Q: The target is the CdvA-like coiled-coil domain-containing protein from Candidatus Bathyarchaeota archaeon.

Target sequence: MSSWKQTFETVSQELEMANRKKQALEDLLAKNRMSRPTYEHLLRGLEEEINRLKTHQKSLAKNMTERVKELQRQISLIEMFLTSLELHRIGQEVDEETYTHQRDILTNGLEASKIELKQIENALDKISK

Starting nanobody, numbered sequentially along the chain: QVQLVESGGGLVQAGGSLRLSCTASGYTSGIFIMAWYRQAPGKERELVAAIDILPGPLYADSVKGRFTISRDNTKNTVSLQMDSLKPEDTAVYYCNAIDLKLRKRSFSSFWGQGTQVTVSS

Predicted structure:
């Protein structure tokens, strides 16, 4: 499940590291510990890496958005079945053992789906800024 | 790990009937809910009908009374009987299976390739 989560964390960490390397290059130039031509050569390589990572992040965000739609469909469907189950219980059309078993299955799956939805929405917010 | 194959689509005149079938294969023991969705050009995919292990299938308001979903657990097959078809029922119909992985406390969703239903006036 959550292949988006591991990829999101990896890309985020690699972007953070690339930005830290970029800052280190700026510091070395400012301290006269690196020539401007060397700085510009190395900076160009880092900027290419950052651009590749940002492109990867955009592709990931697209996949994550599709996963959000899928989770929303699943949540809606499970909620409808939970409502139907409660109505059947009120109408005494299902015994208590069956009701409890089905309610537990549906609520466990609903909880897991809502947790992933919240997590992916938070991650998407971080990508947008 | 679960494969879904739809069949039964085609061209039919308004007022006619079609029966869609969807068979699940692979590791099917965890499938809990099976559903039909449809998508017309330029529209979002929408639920048509769904059925779980217990009685009490669900239907979209637009098809209630005209469509009937049924499930044969011995063949891992869900069917959608579509009667009194209207031009607005024209869409690609997709089978969906929701597998509950209790060990992981999550649902996995599987989709078929879709089957075209075209209702002419």
């Amino acid at each position: 499940m959550s292949s988006w989560k591991q990829t999101f964390e990896t890309v985020s960490q690699e972007l953070e590291m690339a930005n830290r390397k970029k800052q280190a290059l700026e510091d070395l130039l400012a301290k006269n510990r690196m020539s401007r031509p060397t700085y510009e050569h190395l900076l160009r390589g880092l900027e290419e890496e950052i651009n590749r990572l940002k492109t990867h992040q955009k592709s990931l965000a697209k996949n994550m958005t599709e996963r959000v739609k899928e989770l929303q469909r699943q949540i809606s469907l499970i909620e409808m079945f939970l409502t139907s189950l409660e109505l059947h219980r009120i109408g005494q059309e299902v015994d208590e053992e069956t009701y409890t078993h089905q309610r537990d299955i549906l609520t466990n799956g609903l909880e897991a789906s809502k947790i992933e939805l919240k997590q992916i929405e938070n991650a998407l917010d971080k990508i947008s800024k | 790990q679960v494969q879904l194959v739809e069949s039964g689509g085609g061209l039919v005149q308004a007022g006619g009937s079609l029966r869609l079938s969807c068979t699940a294969s692979g590791y099917t023991s965890g499938i809990f809910i099976m559903a039909w969705y449809r998508q017309a050009p330029g529209k979002e995919r929408e639920l048509v009908a769904a059925i779980d292990i217990l009685p009490g299938p669900l239907y979209a308001d637009s098809v209630k009374g005209r469509f009937t979903i049924s499930r044969d657990n011995t063949k891992n097959t869900v069917s959608l009987q579509m009667d009194s078809l209207k031009p607005e029922d024209t869409a690609v119909y997709y089978c969906n299976a929701i597998d509950l992985k209790l060990r992981k406390r999550s649902f996995s969703s599987f989709w078929g390739q879709g089957t075209q239903v075209t209702v002419s006036s």

A: All structures and binding changes here are computed predictions, not laboratory measurements.

Q: Does L100N sacrifice binding strength?

A: No, predicted strength is preserved. In the binder's CDR3, Leu100 rests against the target's Ile105, whereas the polar asparagine only grazes it. Binder Phe107 picks up contact with Ile105, which may compensate, while binder Trp111 stops packing against target Glu70. The starting design remains the parent, the design on which further edits are made.

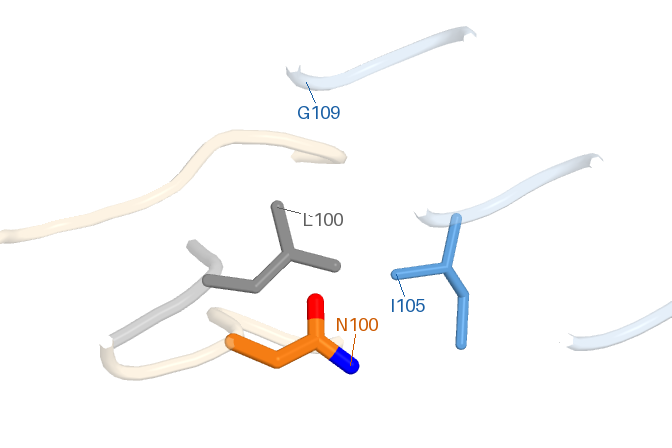
L100N near target Ile105 and Gly109, with the old side chain gray, the new one orange and target residues blue. Each close-up shows one of several predicted models, with close polar atoms joined by dashes; some don't hold up in repeat predictions, and the text doesn't count them.

Q: Gain, loss or no change from A50H+D52K+S106A?

A: A large predicted loss, so the parent stays. In its CDR2, Ala50 sits against target Leu77 and Phe81, and Asp52 also meets Phe81; Ser106 in CDR3 just brushes target Ala112. The variant cannot be placed on the target with confidence. Larger polar side chains may crowd that hydrophobic patch, but this round isolates none of the edits.

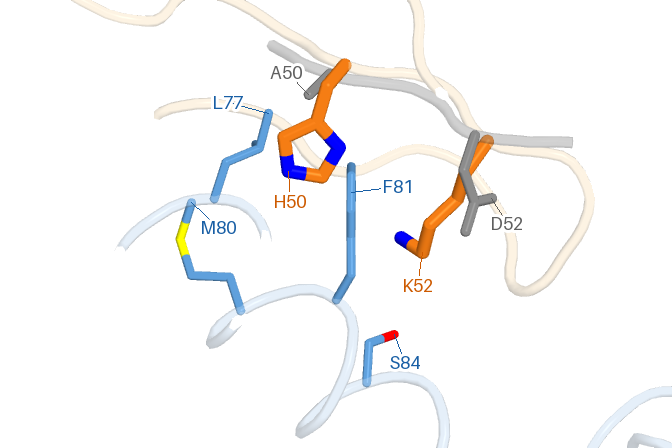
A50H and D52K with target Leu77, Met80, Phe81 and Ser84.

Q: How does I33T compare with the parent?

A: It is predicted to underperform badly and is dropped. Ile33 in CDR1 lies against the ring of target Phe81, and with threonine no reliable binding arrangement emerges. Threonine keeps the branched shape but is smaller and carries a hydroxyl, which suggests this spot needs isoleucine's hydrophobic surface.

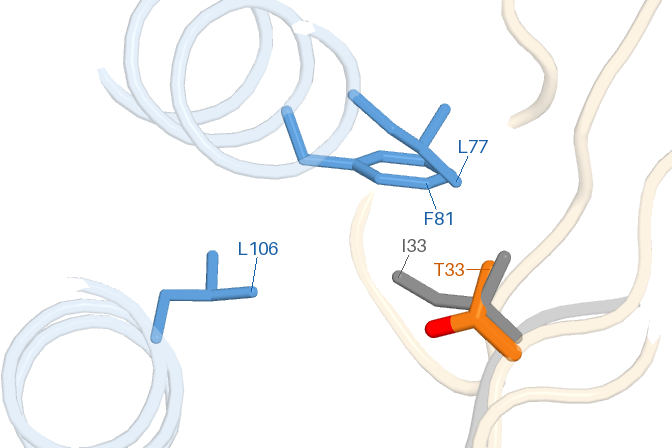
I33T with target Leu77, Phe81 and Leu106.

Q: Would the binder bind better or worse after I51T?

A: Neither, binding is expected to be similar. Both isoleucine and threonine at this CDR2 position only skim target Phe81, so the side chain seems to contribute little to the interface. Binder Leu100 adds a contact with target Leu106 without evident benefit, and the parent is unchanged.

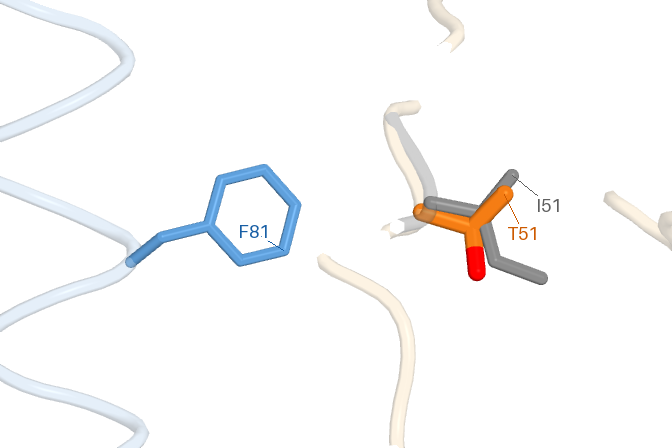
I51T beside target Phe81.

Q: Does S106L cost any binding strength?

A: No, modelled strength holds. Binder Ser106 lightly touches target Ala112, and leucine makes equally faint contact with target Met1 and Ser2, apparently finding nowhere to bury itself. Binder Phe107 gains packing with target Ala112, while Trp111 loses its packing with target Glu70. The edit is not kept.

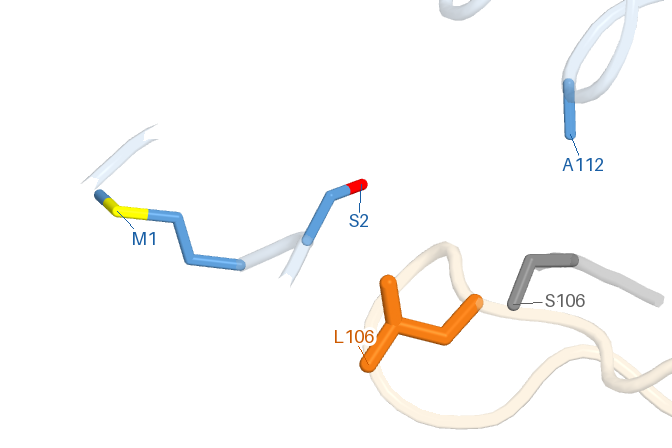
S106L with target Met1, Ser2 and Ala112.

Q: Is A50M a gain, a loss or no change?

A: A large loss in the prediction, and it is discarded. The binder's small Ala50 fits against target Leu77 and Phe81, while the methionine variant has no dependable placement. Since methionine is hydrophobic too, the likely trouble is size: there seems to be little room beyond a methyl group.

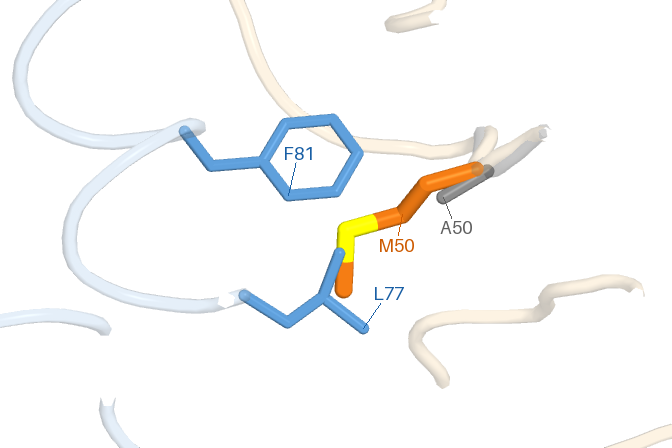
A50M laid onto the parent's pose, with target Leu77 and Phe81.

Q: How does A50D+I51W+L54Y measure up against the parent?

A: It is predicted to fall far short, so the parent stands. Before these CDR2 edits, Ala50 contacts target Leu77 and Phe81, Ile51 grazes Phe81, and Leu54 meets target Gln102. Afterward the complex is too uncertain to read. A charge against a hydrophobic patch is a plausible cause, though either new aromatic ring could also interfere.

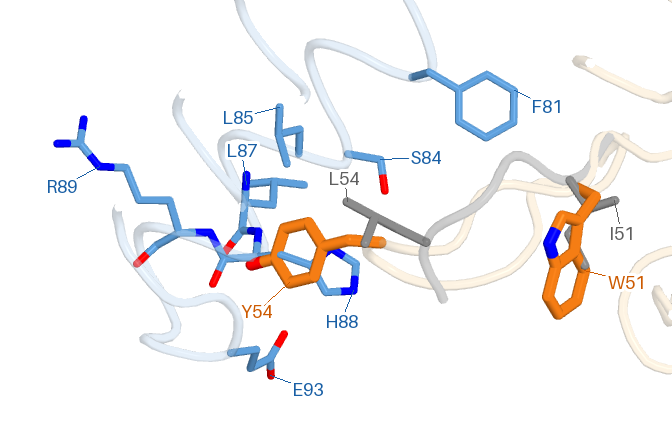
L54Y and I51W laid onto the parent's pose, with target residues including Phe81, Leu85 and His88.

Q: Better or worse binding after I33F?

A: Much worse, by prediction, and the edit is dropped. Binder Ile33 nestles against target Phe81, but phenylalanine leaves no trustworthy placement. With threonine also failing here, hydrophobicity alone looks insufficient, and the position probably needs a particular size and shape.

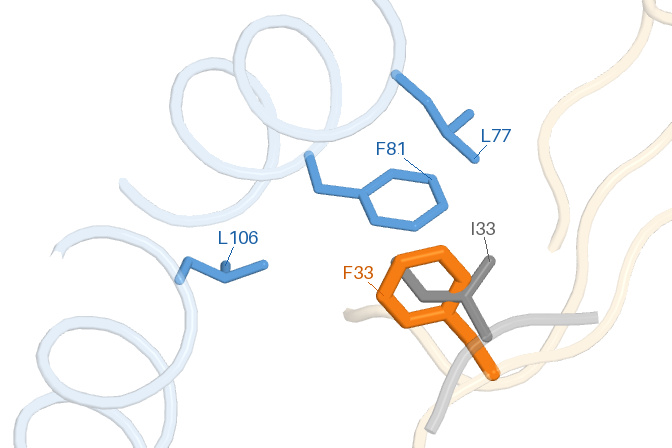
I33F with target Leu77, Phe81 and Leu106.

Q: Does I53L give up binding strength?

A: No, predicted strength improves, and this becomes the parent. Either side chain at this CDR2 position only brushes target Gln102, so local contacts do not explain the gain. New packing appears elsewhere: binder Arg45, Leu100 and Phe107 meet target Arg73, Leu106 and Ala112, respectively. The altered branching may let the nanobody settle a little differently.

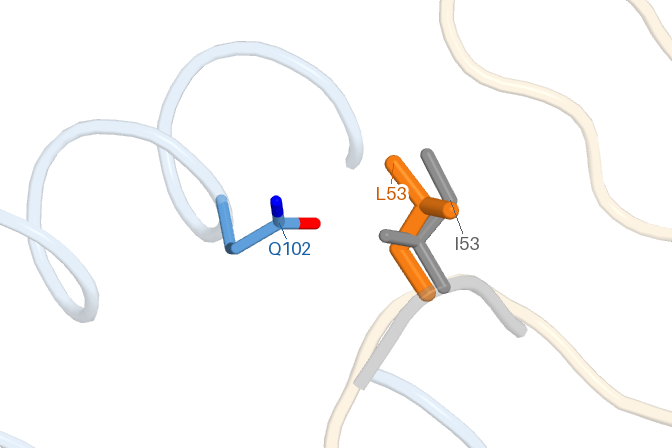
I53L beside target Gln102.

Q: Gain, loss or no change from I33L+P55I+L100T?

A: A predicted loss, so the I53L parent stays. Binder Leu33 adds target Leu77 to the Phe81 contact, and Ile55 in CDR2 adds target Leu85 to proline's contact with His88. Binder Thr100 keeps target Ile105 but lets go of Leu106. Binder Leu102 loses a backbone hydrogen bond to target Asn108, while Asp52 gains a hydrogen bond to target Gln102. A looser CDR3 may outweigh the additions, but the edits cannot be separated.

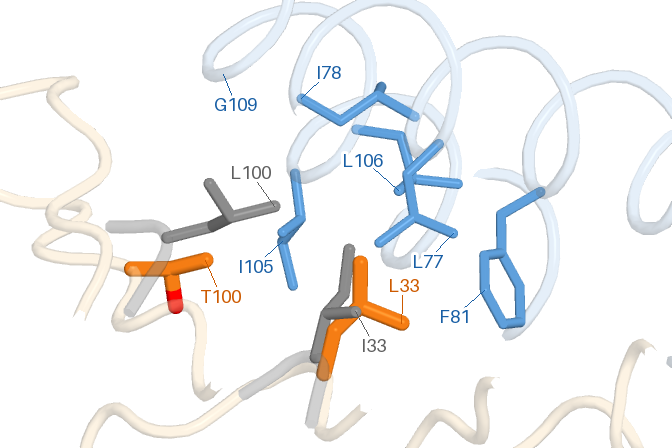
I33L and L100T with target residues including Leu77, Phe81, Ile105 and Leu106.

Q: How does F32Q+G56S+I98L+R105G fare against the parent?

A: It is predicted to outperform it, and all four edits carry forward. In CDR1, Gln32 lies against target Ile105, where Phe32 has no stable contact in the parent. In CDR2, Gly56 only skims target Phe81, while serine's hydroxyl allows a hydrogen bond to target His88. In CDR3, Leu98 keeps target Gln74 and reaches Ile78, and Gly105 gives up arginine's faint contacts with target Glu111 and Ala112. Binder Arg45 also leaves target Arg73, perhaps easing repulsion. Any of these could contribute.

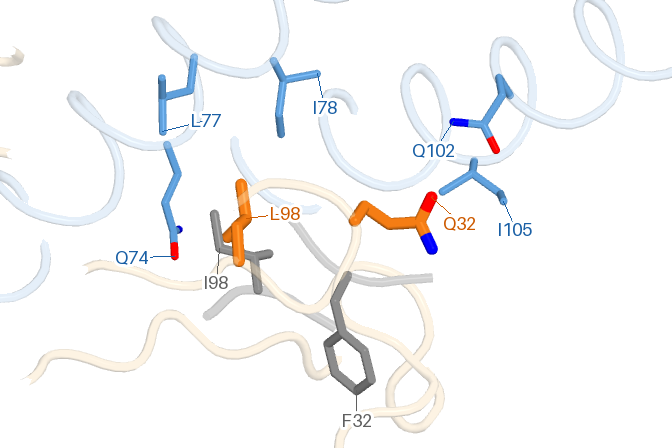
I98L and F32Q with target Gln74, Leu77, Ile78, Gln102 and Ile105.

Q: Would the binder hold on more or less tightly after Q32W+S56R+L98F+S108W?

A: Less tightly, according to the prediction, and none of these edits is kept. Binder Trp32 holds target Ile105 and adds Gln102. Binder Arg56 trades the hydrogen bond to target His88 for one to Ser84, lying along Ser84, Leu85 and His88. Binder Phe98 keeps leucine's partners, and Trp108 meets target Met1 where serine grazes Gln74. The added contacts do not explain the loss; crowding, or binder Arg45 returning near the positive target Arg73, might.

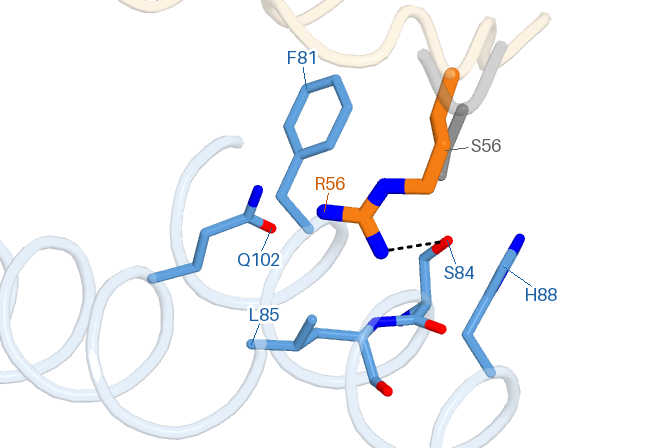
S56R with target residues including Ser84, Leu85 and His88.

Q: Does I33M+A50L+I51V+S106H sacrifice binding strength?

A: Yes, predicted strength drops sharply, and the parent is retained. There, binder Ile33 contacts target Leu77 and Phe81, Ala50 meets that same ring, Ile51 skims it, and Ser106 has no lasting partner. The variant has no credible bound position. This fits the earlier sensitivity of binder positions 33 and 50, without singling out either.

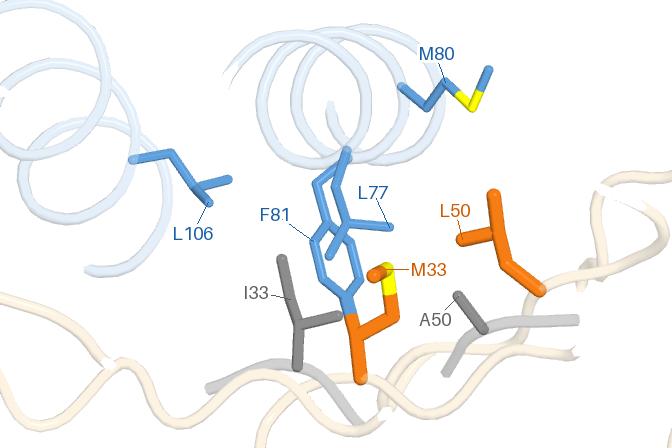
I33M and A50L with target Leu77, Met80, Phe81 and Leu106.

Q: Is it gain, loss or no change with P57T+L100A+F107I?

A: A computed gain, making this the parent. Binder Phe107 lies against target Gln74, Ala112 and Ser113; isoleucine instead fits against Ile78, Leu106 and Gly109 and makes a backbone hydrogen bond to Gln74. Binder Ala100 releases target Ile78 and Leu106 and only brushes Ile105, so it may be making room for Ile107. Position 57 in CDR2 has no consistent contact either way. Binder Gln32 also gains a hydrogen bond to target Gln102, and Ser56 meets target Phe81. The credit belongs to the set.

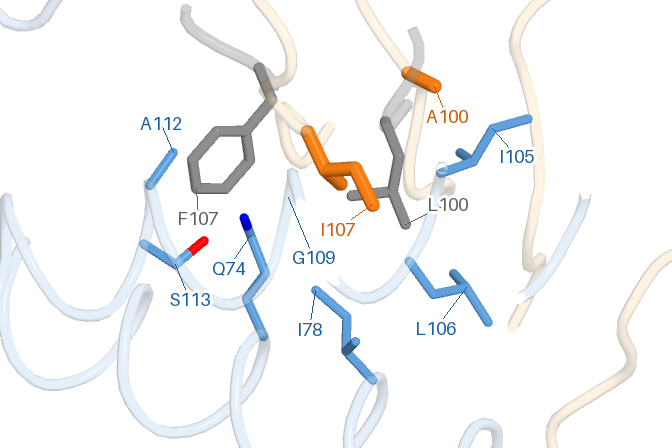
F107I and L100A with target residues including Gln74, Ile78, Ile105 and Leu106.

Q: How does L53S+S56T+G105Q+I107N compare with the parent?

A: It is expected to underperform and is set aside. Binder Asn107 makes hydrogen bonds with target Arg67, Gly109 and Ser113, but loses isoleucine's packing with Ile78 and Leu106 and its backbone bond to Gln74. Binder Thr56 still meets target Phe81 but lacks serine's hydrogen bonds to Ser84 and His88. Binder positions 53 and 105 stay marginal. The new polar contacts seemingly cannot repay what is lost.

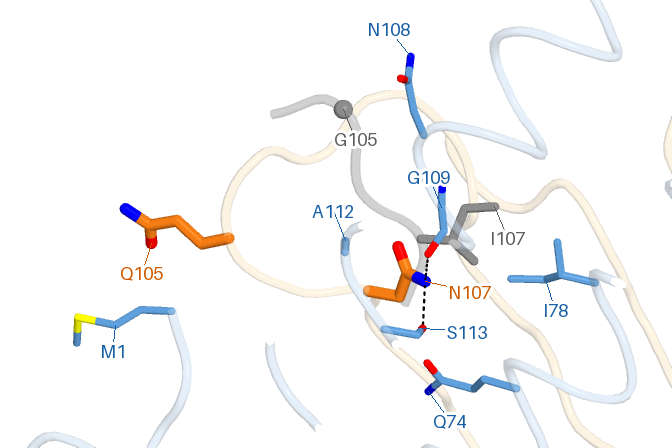
I107N and G105Q with target residues including Gln74, Ile78, Gly109 and Ser113.

Q: Would the binder do better or worse with I51S+D52Q+G105F?

A: Worse, as modelled, so the parent stays. Binder positions 51 and 52 keep their respective light and firm contacts with target Phe81. Binder Phe105 leans on target Asn108, which glycine only grazes. However, binder Ile107 loses its backbone bond to target Gln74 and its packing with Leu106, suggesting that the edits unsettle CDR3.

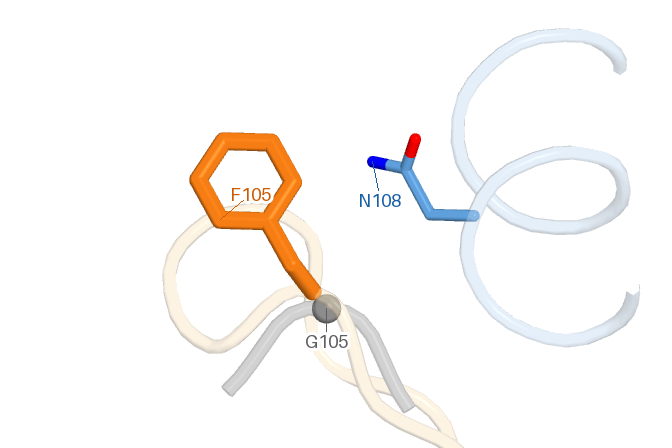
G105F beside target Asn108.

Q: Does L102K cost binding strength?

A: No, predicted strength is about the same, and the parent is unchanged. Leu102 in CDR3 rests on target Ile105, while lysine finds no regular partner. Binder Ser109 and Trp111 gain hydrogen bonds to target Glu70, and Arg45 moves away from target Arg73, which may offset the lost packing.

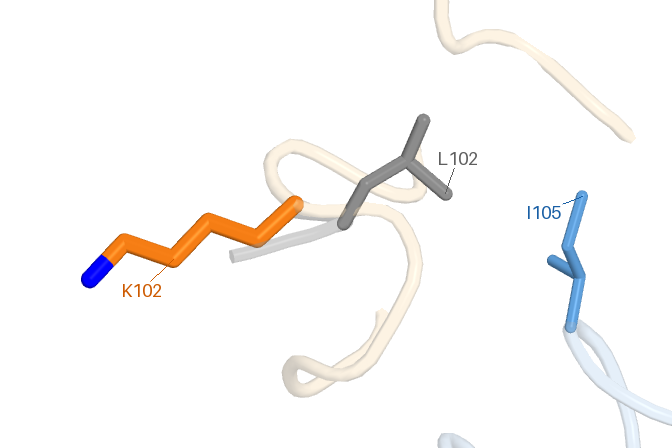
L102K beside target Ile105.

Q: Which design comes out best overall?

A: The one carrying F32Q+I53L+G56S+P57T+I98L+L100A+R105G+F107I. It is predicted to bind far better than the start, with a confidently modelled interface.

Its sequence: QVQLVESGGGLVQAGGSLRLSCTASGYTSGIQIMAWYRQAPGKERELVAAIDLLPSTLYADSVKGRFTISRDNTKNTVSLQMDSLKPEDTAVYYCNALDAKLRKGSISSFWGQGTQVTVSS

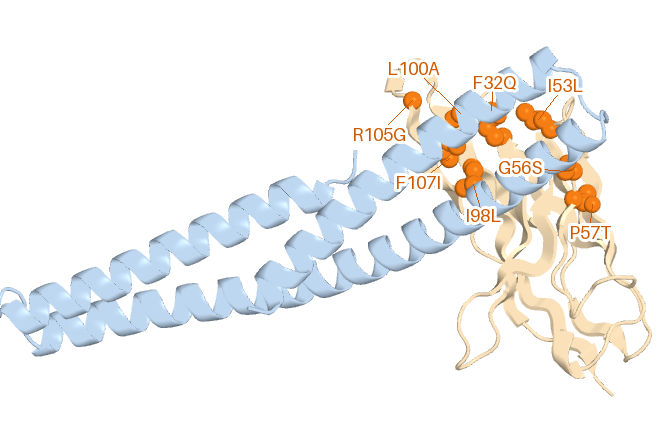
The whole final complex, with the target pale blue, the binder pale orange and side chains that differ from the start as orange spheres.

Q: What does this target want from a binder?

A: The predictions favor a close fit around target Leu77, Met80 and Phe81, supplied by binder Ile33, Leu47, Ala50, Asp52 and Leu58. Position 33 appears to need isoleucine and position 50 a very small side chain, since every variant altering either fares worse.

In CDR3, they favor aliphatic side chains: Leu98 against target Gln74 and Leu77, and Ile107, accompanied by a small Ala100, against target Ile78, Leu106 and Gly109. Around this core, modest polar residues suit, with binder Ser56 bonding to target Ser84 and His88, and binder Gln32 to target Gln102. These preferences come from combined edits; only binder Leu53 shows a benefit alone, apparently an indirect one.

The predictions argue against crowding target Phe81, trading hydrophobic packing for polar contacts at binder position 107, and adding bulky side chains merely to touch more of the target.